The target is a protein from the Pelagomonadales, an order of marine algae, known only as an "expressed protein". The sequence used here may be just one domain of it.

Target sequence: MYHLDDDNRYIMVMGVGPEGSDGNYTSFAPFQIPIEYDYDVLDLKHIIQAQLGFDPDDINLRCAGDFRPDESKMGPIFGRWFKEGWHMQASVYPKGWKSALEKWREENSK

The binder is a 118-residue nanobody, with the binding loops CDR1, CDR2 and CDR3. Residues are numbered sequentially along each chain, without an antibody numbering scheme.

Starting nanobody: QVKLEESGGGLVQAGGSLRLSCAASGSTSIIKLMGWFRQAPGKEREFVADIYLKLGITYYADSVKGRFTIYRDNYKNTVYLQMNSLKPEDTAVYYCNAKRGKGSPEYWGQGTQVTVSS

Structure prediction before any mutation:
Amino acid sequence: MYHLDDDNRYIMVMGVGPEGSDGNYTSFAPFQIPIEYDYDVLDLKHIIQAQLGFDPDDINLRCAGDFRPDESKMGPIFGRWFKEGWHMQASVYPKGWKSALEKWREENSK
Amino acid sequence: QVKLEESGGGLVQAGGSLRLSCAASGSTSIIKLMGWFRQAPGKEREFVADIYLKLGITYYADSVKGRFTIYRDNYKNTVYLQMNSLKPEDTAVYYCNAKRGKGSPEYWGQGTQVTVSS
């Protein structure tokens, strides 16, 4: 016996988007999107574009601790967490985003 | 290689409708986005509509929203542009475009003329 409602899966999207016209990274409220086992990162980027207007070419996604290339699939990325329907998160980073450590290194480089 | 073949262009009176088709052949499994651009005489080529094939997510230029509809045929690598409420300003050569995503080569059709008379 198979229950379709038991197979619904969601991923929380959070983070910051690309620089706006004012030069600041774009803030957004976290939101969930429904996902399938064979969705890839590019699929998520296009769903994010439909919701928020961010160009897929202007963002990277971090999932399960790593930045993931466009062809990475939700199922393999999350493994058992996907299969069991546990909390899953995609963190949006603008391309060219720099951590505090990376910014410090650039200020102190020759 | 991906080859794109456009059809459906022609002459129509203002307020009329046309449907453009773009059939993709060759190595089509790599294509993620298909869509349409247009170029009027003396103007730069401009975006009209795109569809993200896997999920059917569509994108439109503001100038055509509500009048044009892009959609796909799931059993063929073909996309359509239904153009309703046509205006003389829509007169242009319409080009089919296909791409696999960021940084990949784009593929272009030869173009099909759409002429809207007043």

The site on the target has a helical part made up of Leu42, Asp43, His46, Ile47, Gln49, Ala50, Pro56 and Asp57. Loops add Asp38, Tyr39, Asp40, Asp55 and Asp70, so hydrophobic side chains sit among plenty of negative charge.

Every structure and outcome here comes from computer modelling, and none has been measured in an assay. Each mutant carries one or more swaps in the nanobody and is compared with the working design, the best one so far.

What does Ile57Leu do in CDR2?

Prediction: Binding is essentially unchanged. Leucine rests against the target's His46 and Ile47 just as isoleucine does, as might be expected of a hydrophobic side chain of the same size. Nearby, the nanobody's Tyr59 loses its packing and hydrogen bonds with His46, at no evident net cost. The working design keeps Ile57.

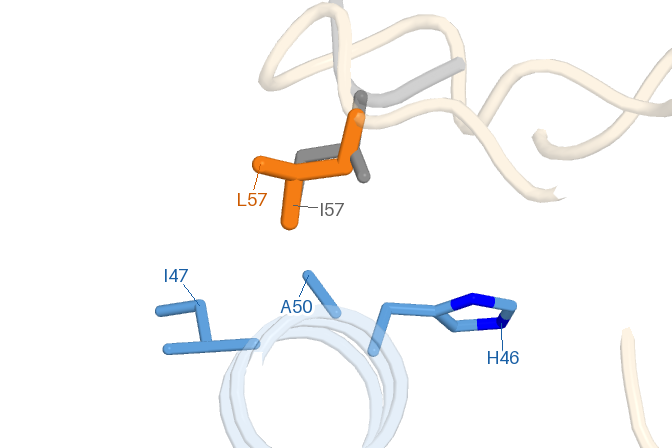
Ile57Leu beside the target's His46, Ile47 and Ala50, with the old side chain in gray, the new one in orange and target residues in blue. These views use one predicted model apiece and draw its polar contacts as dashes; a bond that most other predictions lack is treated as absent in the text.

How does Lys32Arg fare in CDR1?

Prediction: The swap is computed to be favorable. Lysine only packs against the target's Leu42, while arginine keeps that contact and adds salt bridges to Asp40 and Asp43. Both residues are positive, but arginine's broad guanidinium group is probably better placed to reach these carboxylates. Arg32 joins the working design.

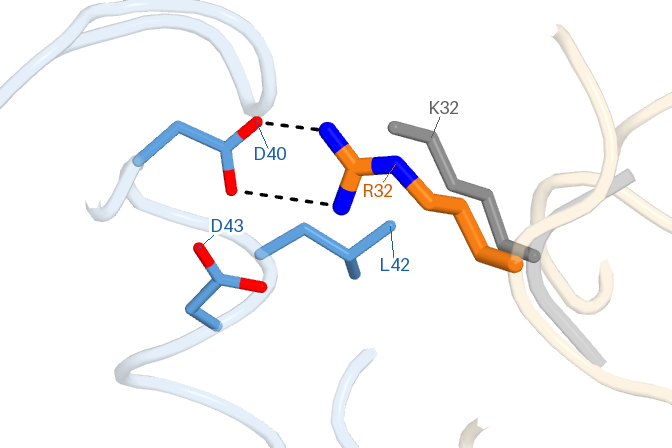
Lys32Arg with the target's Asp40, Leu42 and Asp43.

What happens with Ile57Val in CDR2?

Prediction: Binding is sharply reduced. Isoleucine lies against the target's His46 and Ile47, and with valine, one carbon smaller, the model cannot place the nanobody reliably. Poorer coverage of the helix in this setting is a plausible cause, though there are no trustworthy new contacts to check. Ile57 stays.

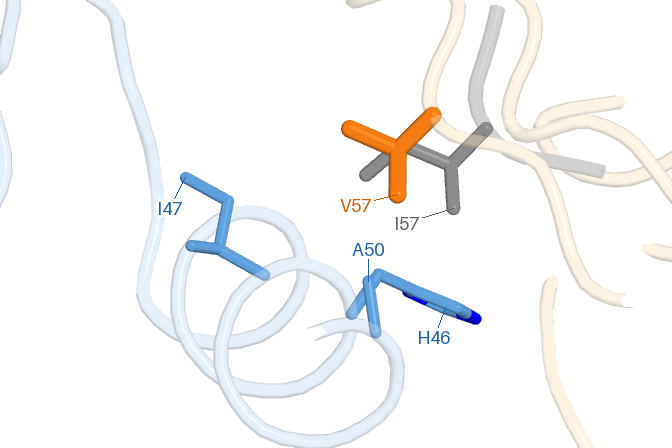
Ile57Val near the target's His46, Ile47 and Ala50.

What about Tyr59Ser, also in CDR2?

Prediction: This mutant is expected to be a weaker binder. Tyrosine both packs against and hydrogen bonds to the target's His46 and Gln49. Serine retains a hydroxyl but lacks the ring and its reach, and the modelled complex becomes uncertain. With the rest of this design as it is, the ring seems to provide useful support, and Tyr59 is kept.

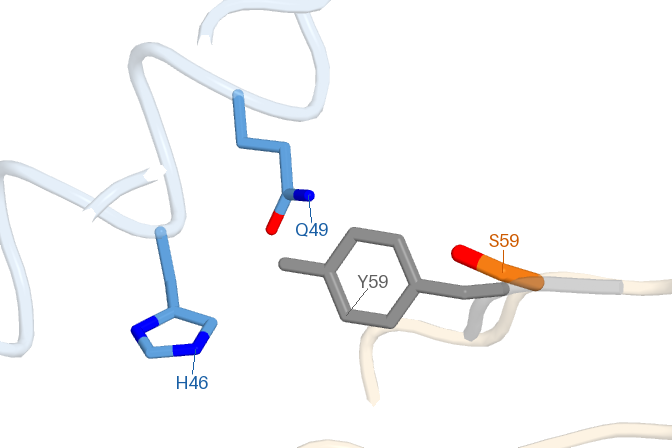
Tyr59Ser with the target's His46 and Gln49.

How does the CDR2 swap Ile57Thr turn out?

Prediction: It is computed to be strongly unfavorable. Threonine is shaped like valine, with a hydroxyl in place of one methyl, and it too leaves the binding arrangement unresolved. A short, partly polar side chain is probably a poor substitute for isoleucine against the target's His46 and Ile47. The working design is unchanged.

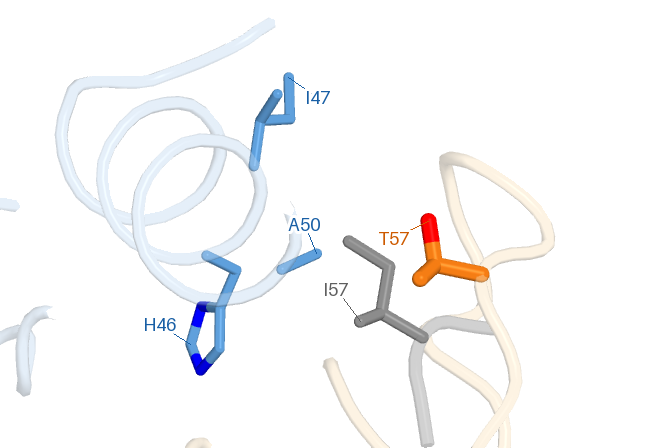
Ile57Thr beside the target's His46, Ile47 and Ala50.

What does Arg100Thr do in CDR3?

Prediction: The mutant is expected to be a much weaker binder. In the working design, Arg100 forms a salt bridge with the target's Glu71. Threonine has neither the charge nor the length for that, and no dependable complex emerges. The loss of positive charge near an acidic surface may be responsible, as may a change in the loop's shape. Arg100 remains.

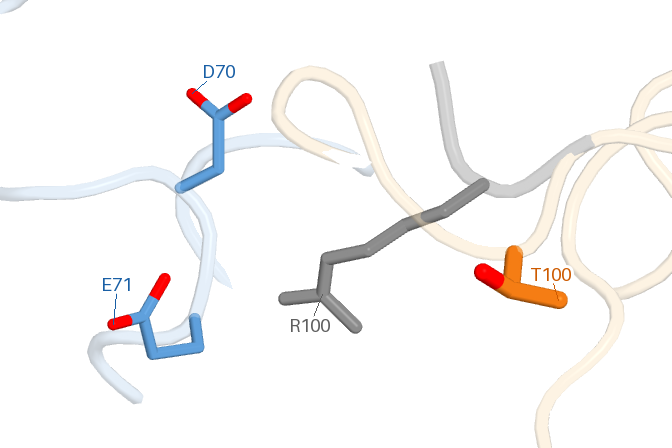
Arg100Thr, overlaid on the earlier design's pose, with the target's Asp70 and Glu71.

What is the effect of Leu33Ser in CDR1?

Prediction: Binding is improved. Leucine packs against the target's His46, whereas serine only grazes it, so the contacts do not account for the gain. One possibility is that a smaller residue lets its neighbors settle more comfortably. Ser33 is carried forward alongside Arg32.

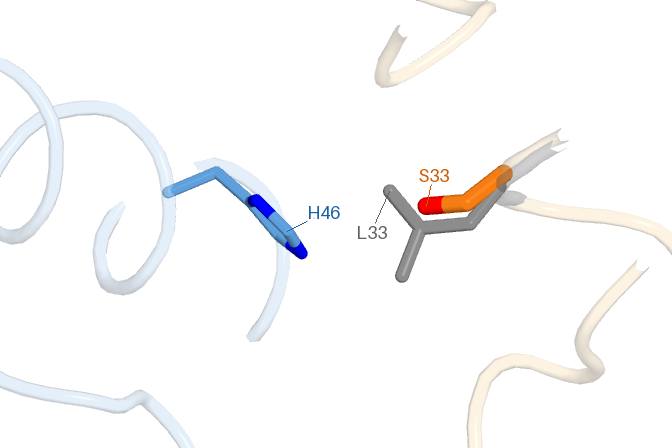
Leu33Ser next to the target's His46.

How does Leu55Val play out in CDR2?

Prediction: Binding falls steeply. Leucine nestles among the target's Tyr39, Asp43 and Ile47, but the valine mutant has no well-defined position on the target. Valine is also hydrophobic, yet it is shorter and branches closer to the backbone, which suggests that reach and shape matter here. Leu55 is retained.

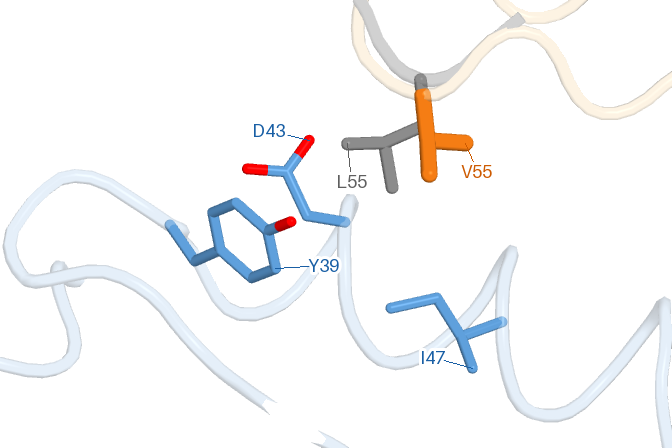
Leu55Val, laid onto the earlier design's pose, with the target's Tyr39, Asp43 and Ile47.

What does Arg32Lys do in CDR1, now that Ser33 is next door?

Prediction: The swap is computed to be unfavorable. Arginine pairs with the target's Asp40 and Asp43 and leans on Leu42, while lysine holds no lasting contact. The nanobody's Tyr52, Lys54 and Tyr59 also lose hydrogen bonds, although Tyr59 picks up packing against the target's Gly53. Positive charge alone is apparently not enough at this position, and Arg32 stays.

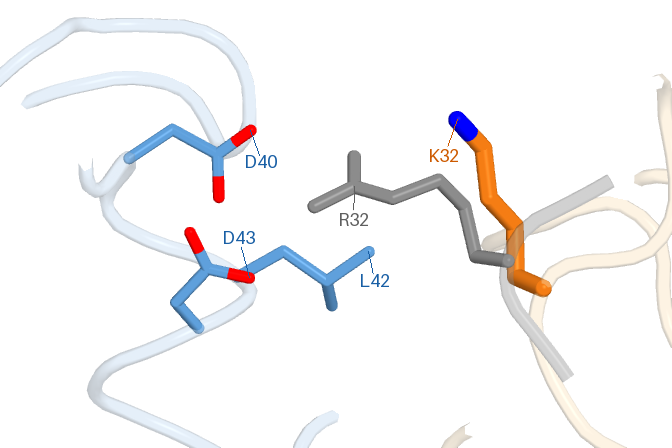
Arg32Lys with the target's Asp40, Leu42 and Asp43.

What comes of Ile30Thr in CDR1?

Prediction: This mutant is expected to be a stronger binder. Neither residue makes sustained contact with the target, so the effect is presumably indirect. Over in CDR3, the nanobody's Lys102 gains a salt bridge to the target's Asp70, though the contacts do not show how the swap brings that about. Thr30 enters the working design.

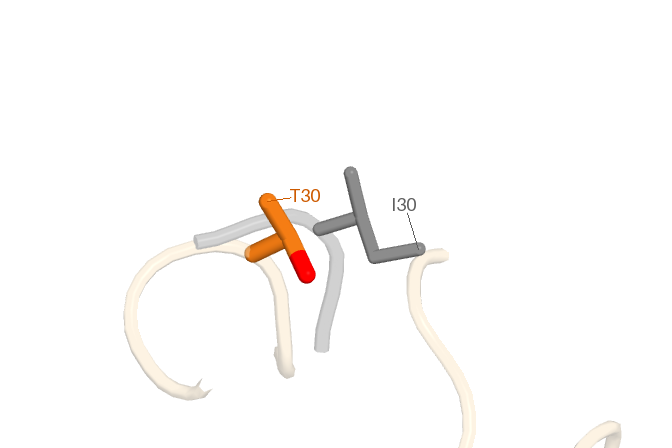
Ile30Thr, with no target residue close enough to be drawn.

How does Arg100Asp fare in CDR3?

Prediction: Binding is reduced. In the current working design Arg100 no longer touches the target consistently, and aspartate does not either, but the bridge from the nanobody's Lys102 to the target's Asp70 disappears. Taken with the threonine result, this suggests that Arg100 helps through its charge or the loop's shape, even without a fixed partner. It is kept.

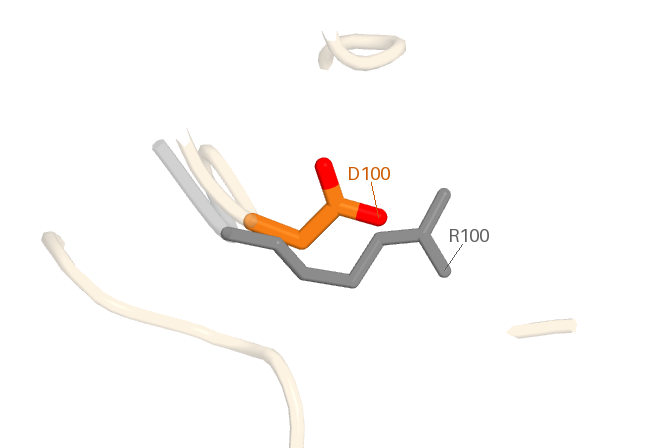
Arg100Asp, which has no target residue near enough to show.

What happens with Tyr52Phe in CDR2?

Prediction: The swap is computed to be highly unfavorable. Tyrosine lies across the target's Leu42, Asp43 and His46 and donates a hydrogen bond to Asp43. Phenylalanine lacks only the hydroxyl, yet the model can no longer settle on a way to bind. That points to the hydrogen bond as an anchor for the ring, and Tyr52 stays.

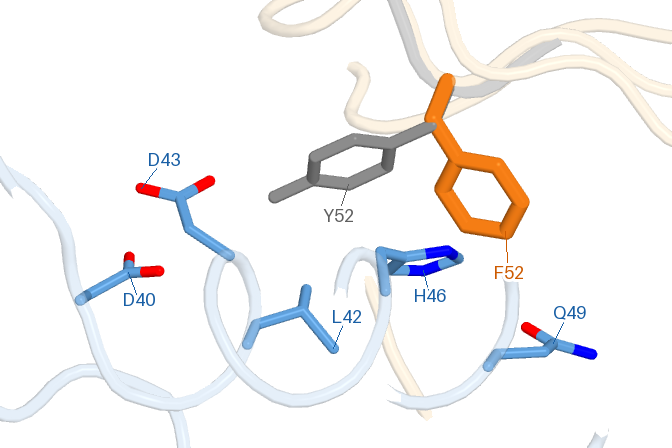
Tyr52Phe, superimposed on the earlier design's pose, with the target's Asp40, Leu42, Asp43, His46 and Gln49.

What does Ser33Leu do in CDR1, with Thr30 in place?

Prediction: A weaker binder is expected. Leucine restores the packing on the target's His46 that serine hardly makes, but the nanobody's Lys102 loses its salt bridge to the target's Asp70. Serine has now come out ahead in both directions, so extra bulk here may come at the expense of the fit elsewhere. The working design keeps Ser33.

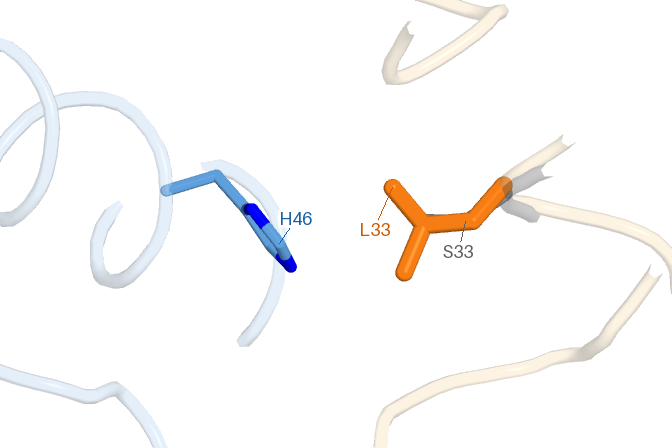
Ser33Leu beside the target's His46.

What about Arg32Pro in CDR1?

Prediction: Binding is reduced. Proline still touches the target's Leu42 but cannot form arginine's salt bridges with Asp40 and Asp43. In the nanobody, Lys54 loses its hydrogen bond to the target's Asp38 backbone, and Tyr59 shifts from the target's His46 toward Gly53, while Ser33 gains a hydrogen bond to His46. The missing salt bridges, and perhaps a stiffer backbone, seem to outweigh those gains. Arg32 remains.

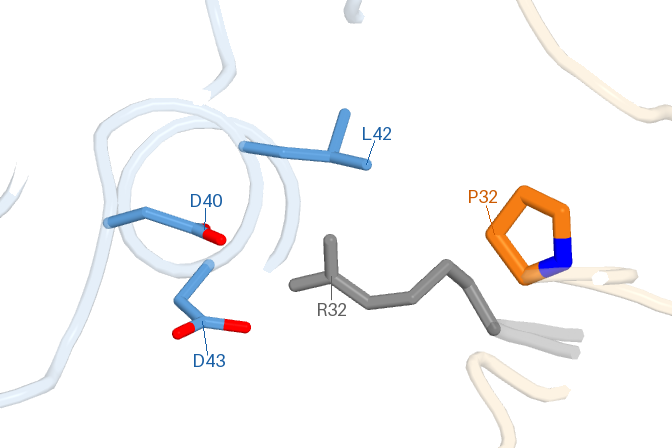
Arg32Pro with the target's Asp40, Leu42 and Asp43.

How does Ile57Val/Tyr59Ser/Gly101Arg, spanning CDR2 and CDR3, turn out?

Prediction: The combination is computed to be favorable. Val57 keeps isoleucine's contact with the target's Ile47 but gives up His46. Ser59 also leaves His46, and it trades tyrosine's hydrogen bond to Gln49 for one to the Ala50 backbone while still packing on Gln49. Where Gly101 only brushed the target's Leu42, arginine packs against it and forms a salt bridge with Asp40.

Other nanobody residues adjust. Lys54 gains a salt bridge to the target's Asp40 and drops its hydrogen bond to Asp38, Arg32 lets go of Asp43, and Leu55 comes away from Ile47.

Val57 and Ser59 were each unfavorable alone in an earlier working design. Arg101 may compensate for them, or the smaller side chains may suit a shifted fit together, but no mutant separates these possibilities. All three swaps are carried forward.

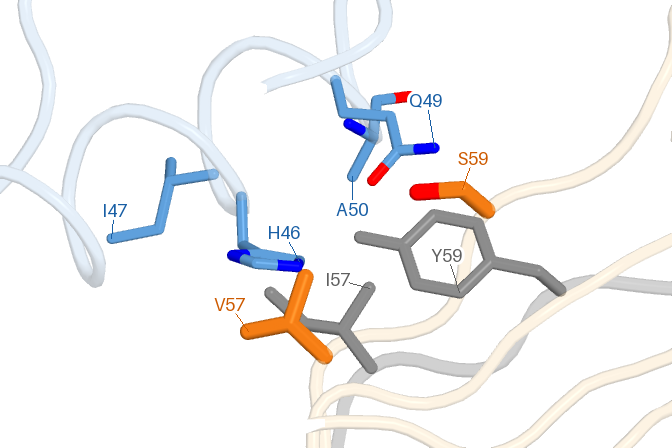
Tyr59Ser and Ile57Val with the target's His46, Ile47, Gln49 and Ala50.

What is the effect of Ser59Asn in CDR2?

Prediction: The mutant is expected to bind more weakly. Asparagine preserves the packing against the target's Gln49 but loses serine's hydrogen bond to the Ala50 backbone. In this arrangement, the short hydroxyl seems better placed for that bond than a larger amide. Ser59 is retained.

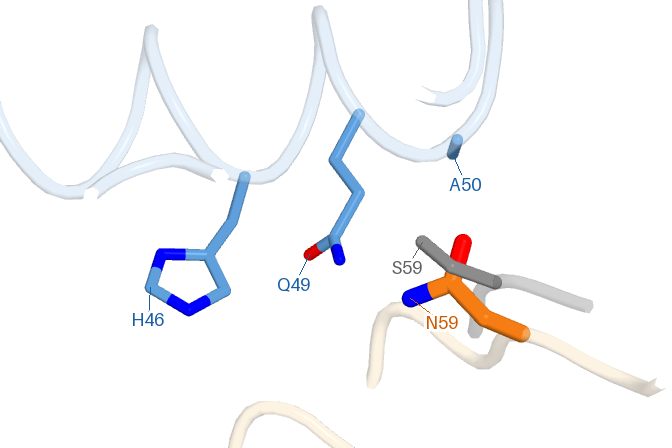
Ser59Asn near the target's His46, Gln49 and Ala50.

What does Asp50Asn/Leu55Thr/Ser59Asn do in CDR2?

Prediction: Binding is greatly reduced. Before the swaps, the nanobody's Asp50 skims the target's His46 and Gln49, Leu55 packs on Tyr39 and Asp43, and Ser59 contacts Gln49 and Ala50. Afterward, the modelled complex is too uncertain to read. Asn59 is unfavorable alone, and shortening Leu55 is a plausible further cost, but the other two swaps are not tested separately. None is adopted.

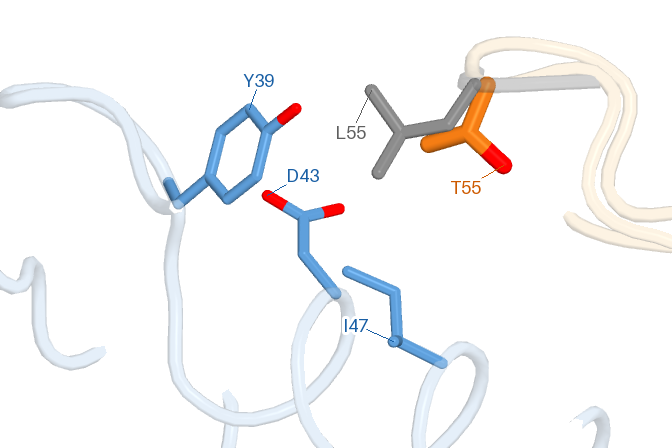
Leu55Thr, overlaid on the earlier design's pose, with the target's Tyr39, Asp43 and Ile47.

How does Leu55Asn fare in CDR2?

Prediction: It is computed to be strongly unfavorable. Asparagine resembles leucine in outline but sets a polar amide where leucine meets the target's Tyr39 and Asp43, and the model finds no convincing placement. Together with the valine result, this suggests that the position needs both hydrophobic character and leucine's reach. Leu55 stays.

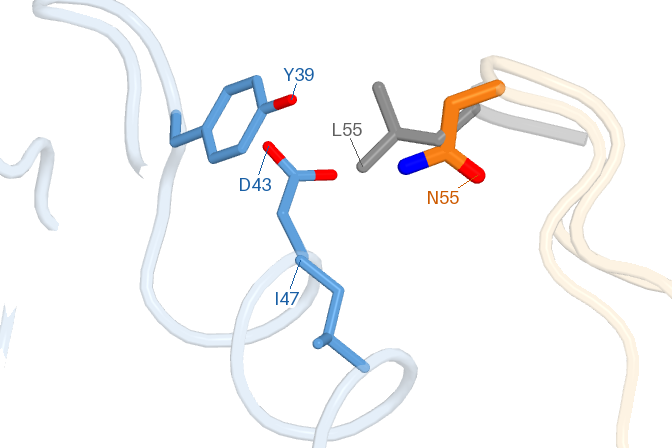
Leu55Asn, laid onto the earlier design's pose, with the target's Tyr39, Asp43 and Ile47.

The best design overall is Ile30Thr/Lys32Arg/Leu33Ser/Ile57Val/Tyr59Ser/Gly101Arg. It is expected to be a much stronger binder than the starting nanobody, and its interface is modelled with confidence.

Final nanobody: QVKLEESGGGLVQAGGSLRLSCAASGSTSTIRSMGWFRQAPGKEREFVADIYLKLGVTSYADSVKGRFTIYRDNYKNTVYLQMNSLKPEDTAVYYCNAKRRKGSPEYWGQGTQVTVSS

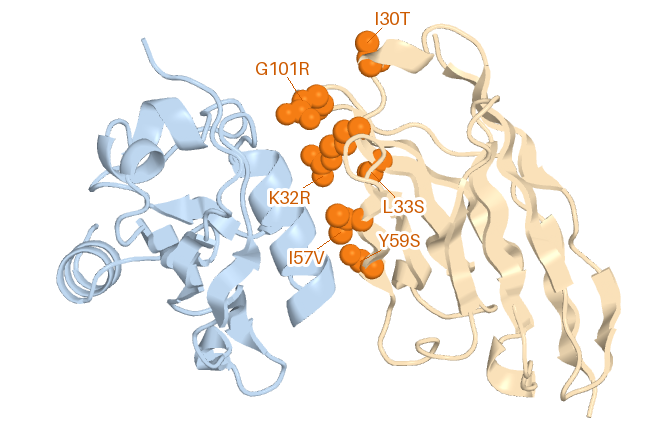
The whole final complex, with the target in pale blue, the nanobody in pale orange and the side chains that differ from the start as orange spheres.

So what does this target want from a binder? The predictions favor a CDR2 that fits closely against its helix. On the nanobody, that means tyrosine at 52, covering the target's Leu42, Asp43 and His46 with a hydrogen bond to Asp43, and leucine at 55, against Tyr39 and Asp43. Position 57 suits a hydrophobic side chain facing the target's Ile47, while serine at 59 reaches the Ala50 backbone. The small Val57 and Ser59 are favored only as part of a set with Arg101.

Around that core, the predictions favor positive side chains facing the target's aspartates. In the final model, the nanobody's Lys54 pairs with Asp40 and Asp43, Arg101 with Asp40, and Arg32 now with the target's Asp57, with both arginines also packing on Leu42. The nanobody's Thr30, Ser33 and Arg100 are preferred too, despite little steady contact of their own.

The nanobody changes to avoid, by these predictions, are removing the Tyr52 hydroxyl, shortening Leu55 or making it polar, and putting threonine at 57 or asparagine at 59. The same goes for restoring leucine at 33, trading Arg32 for lysine or proline, and replacing Arg100 with threonine or aspartate.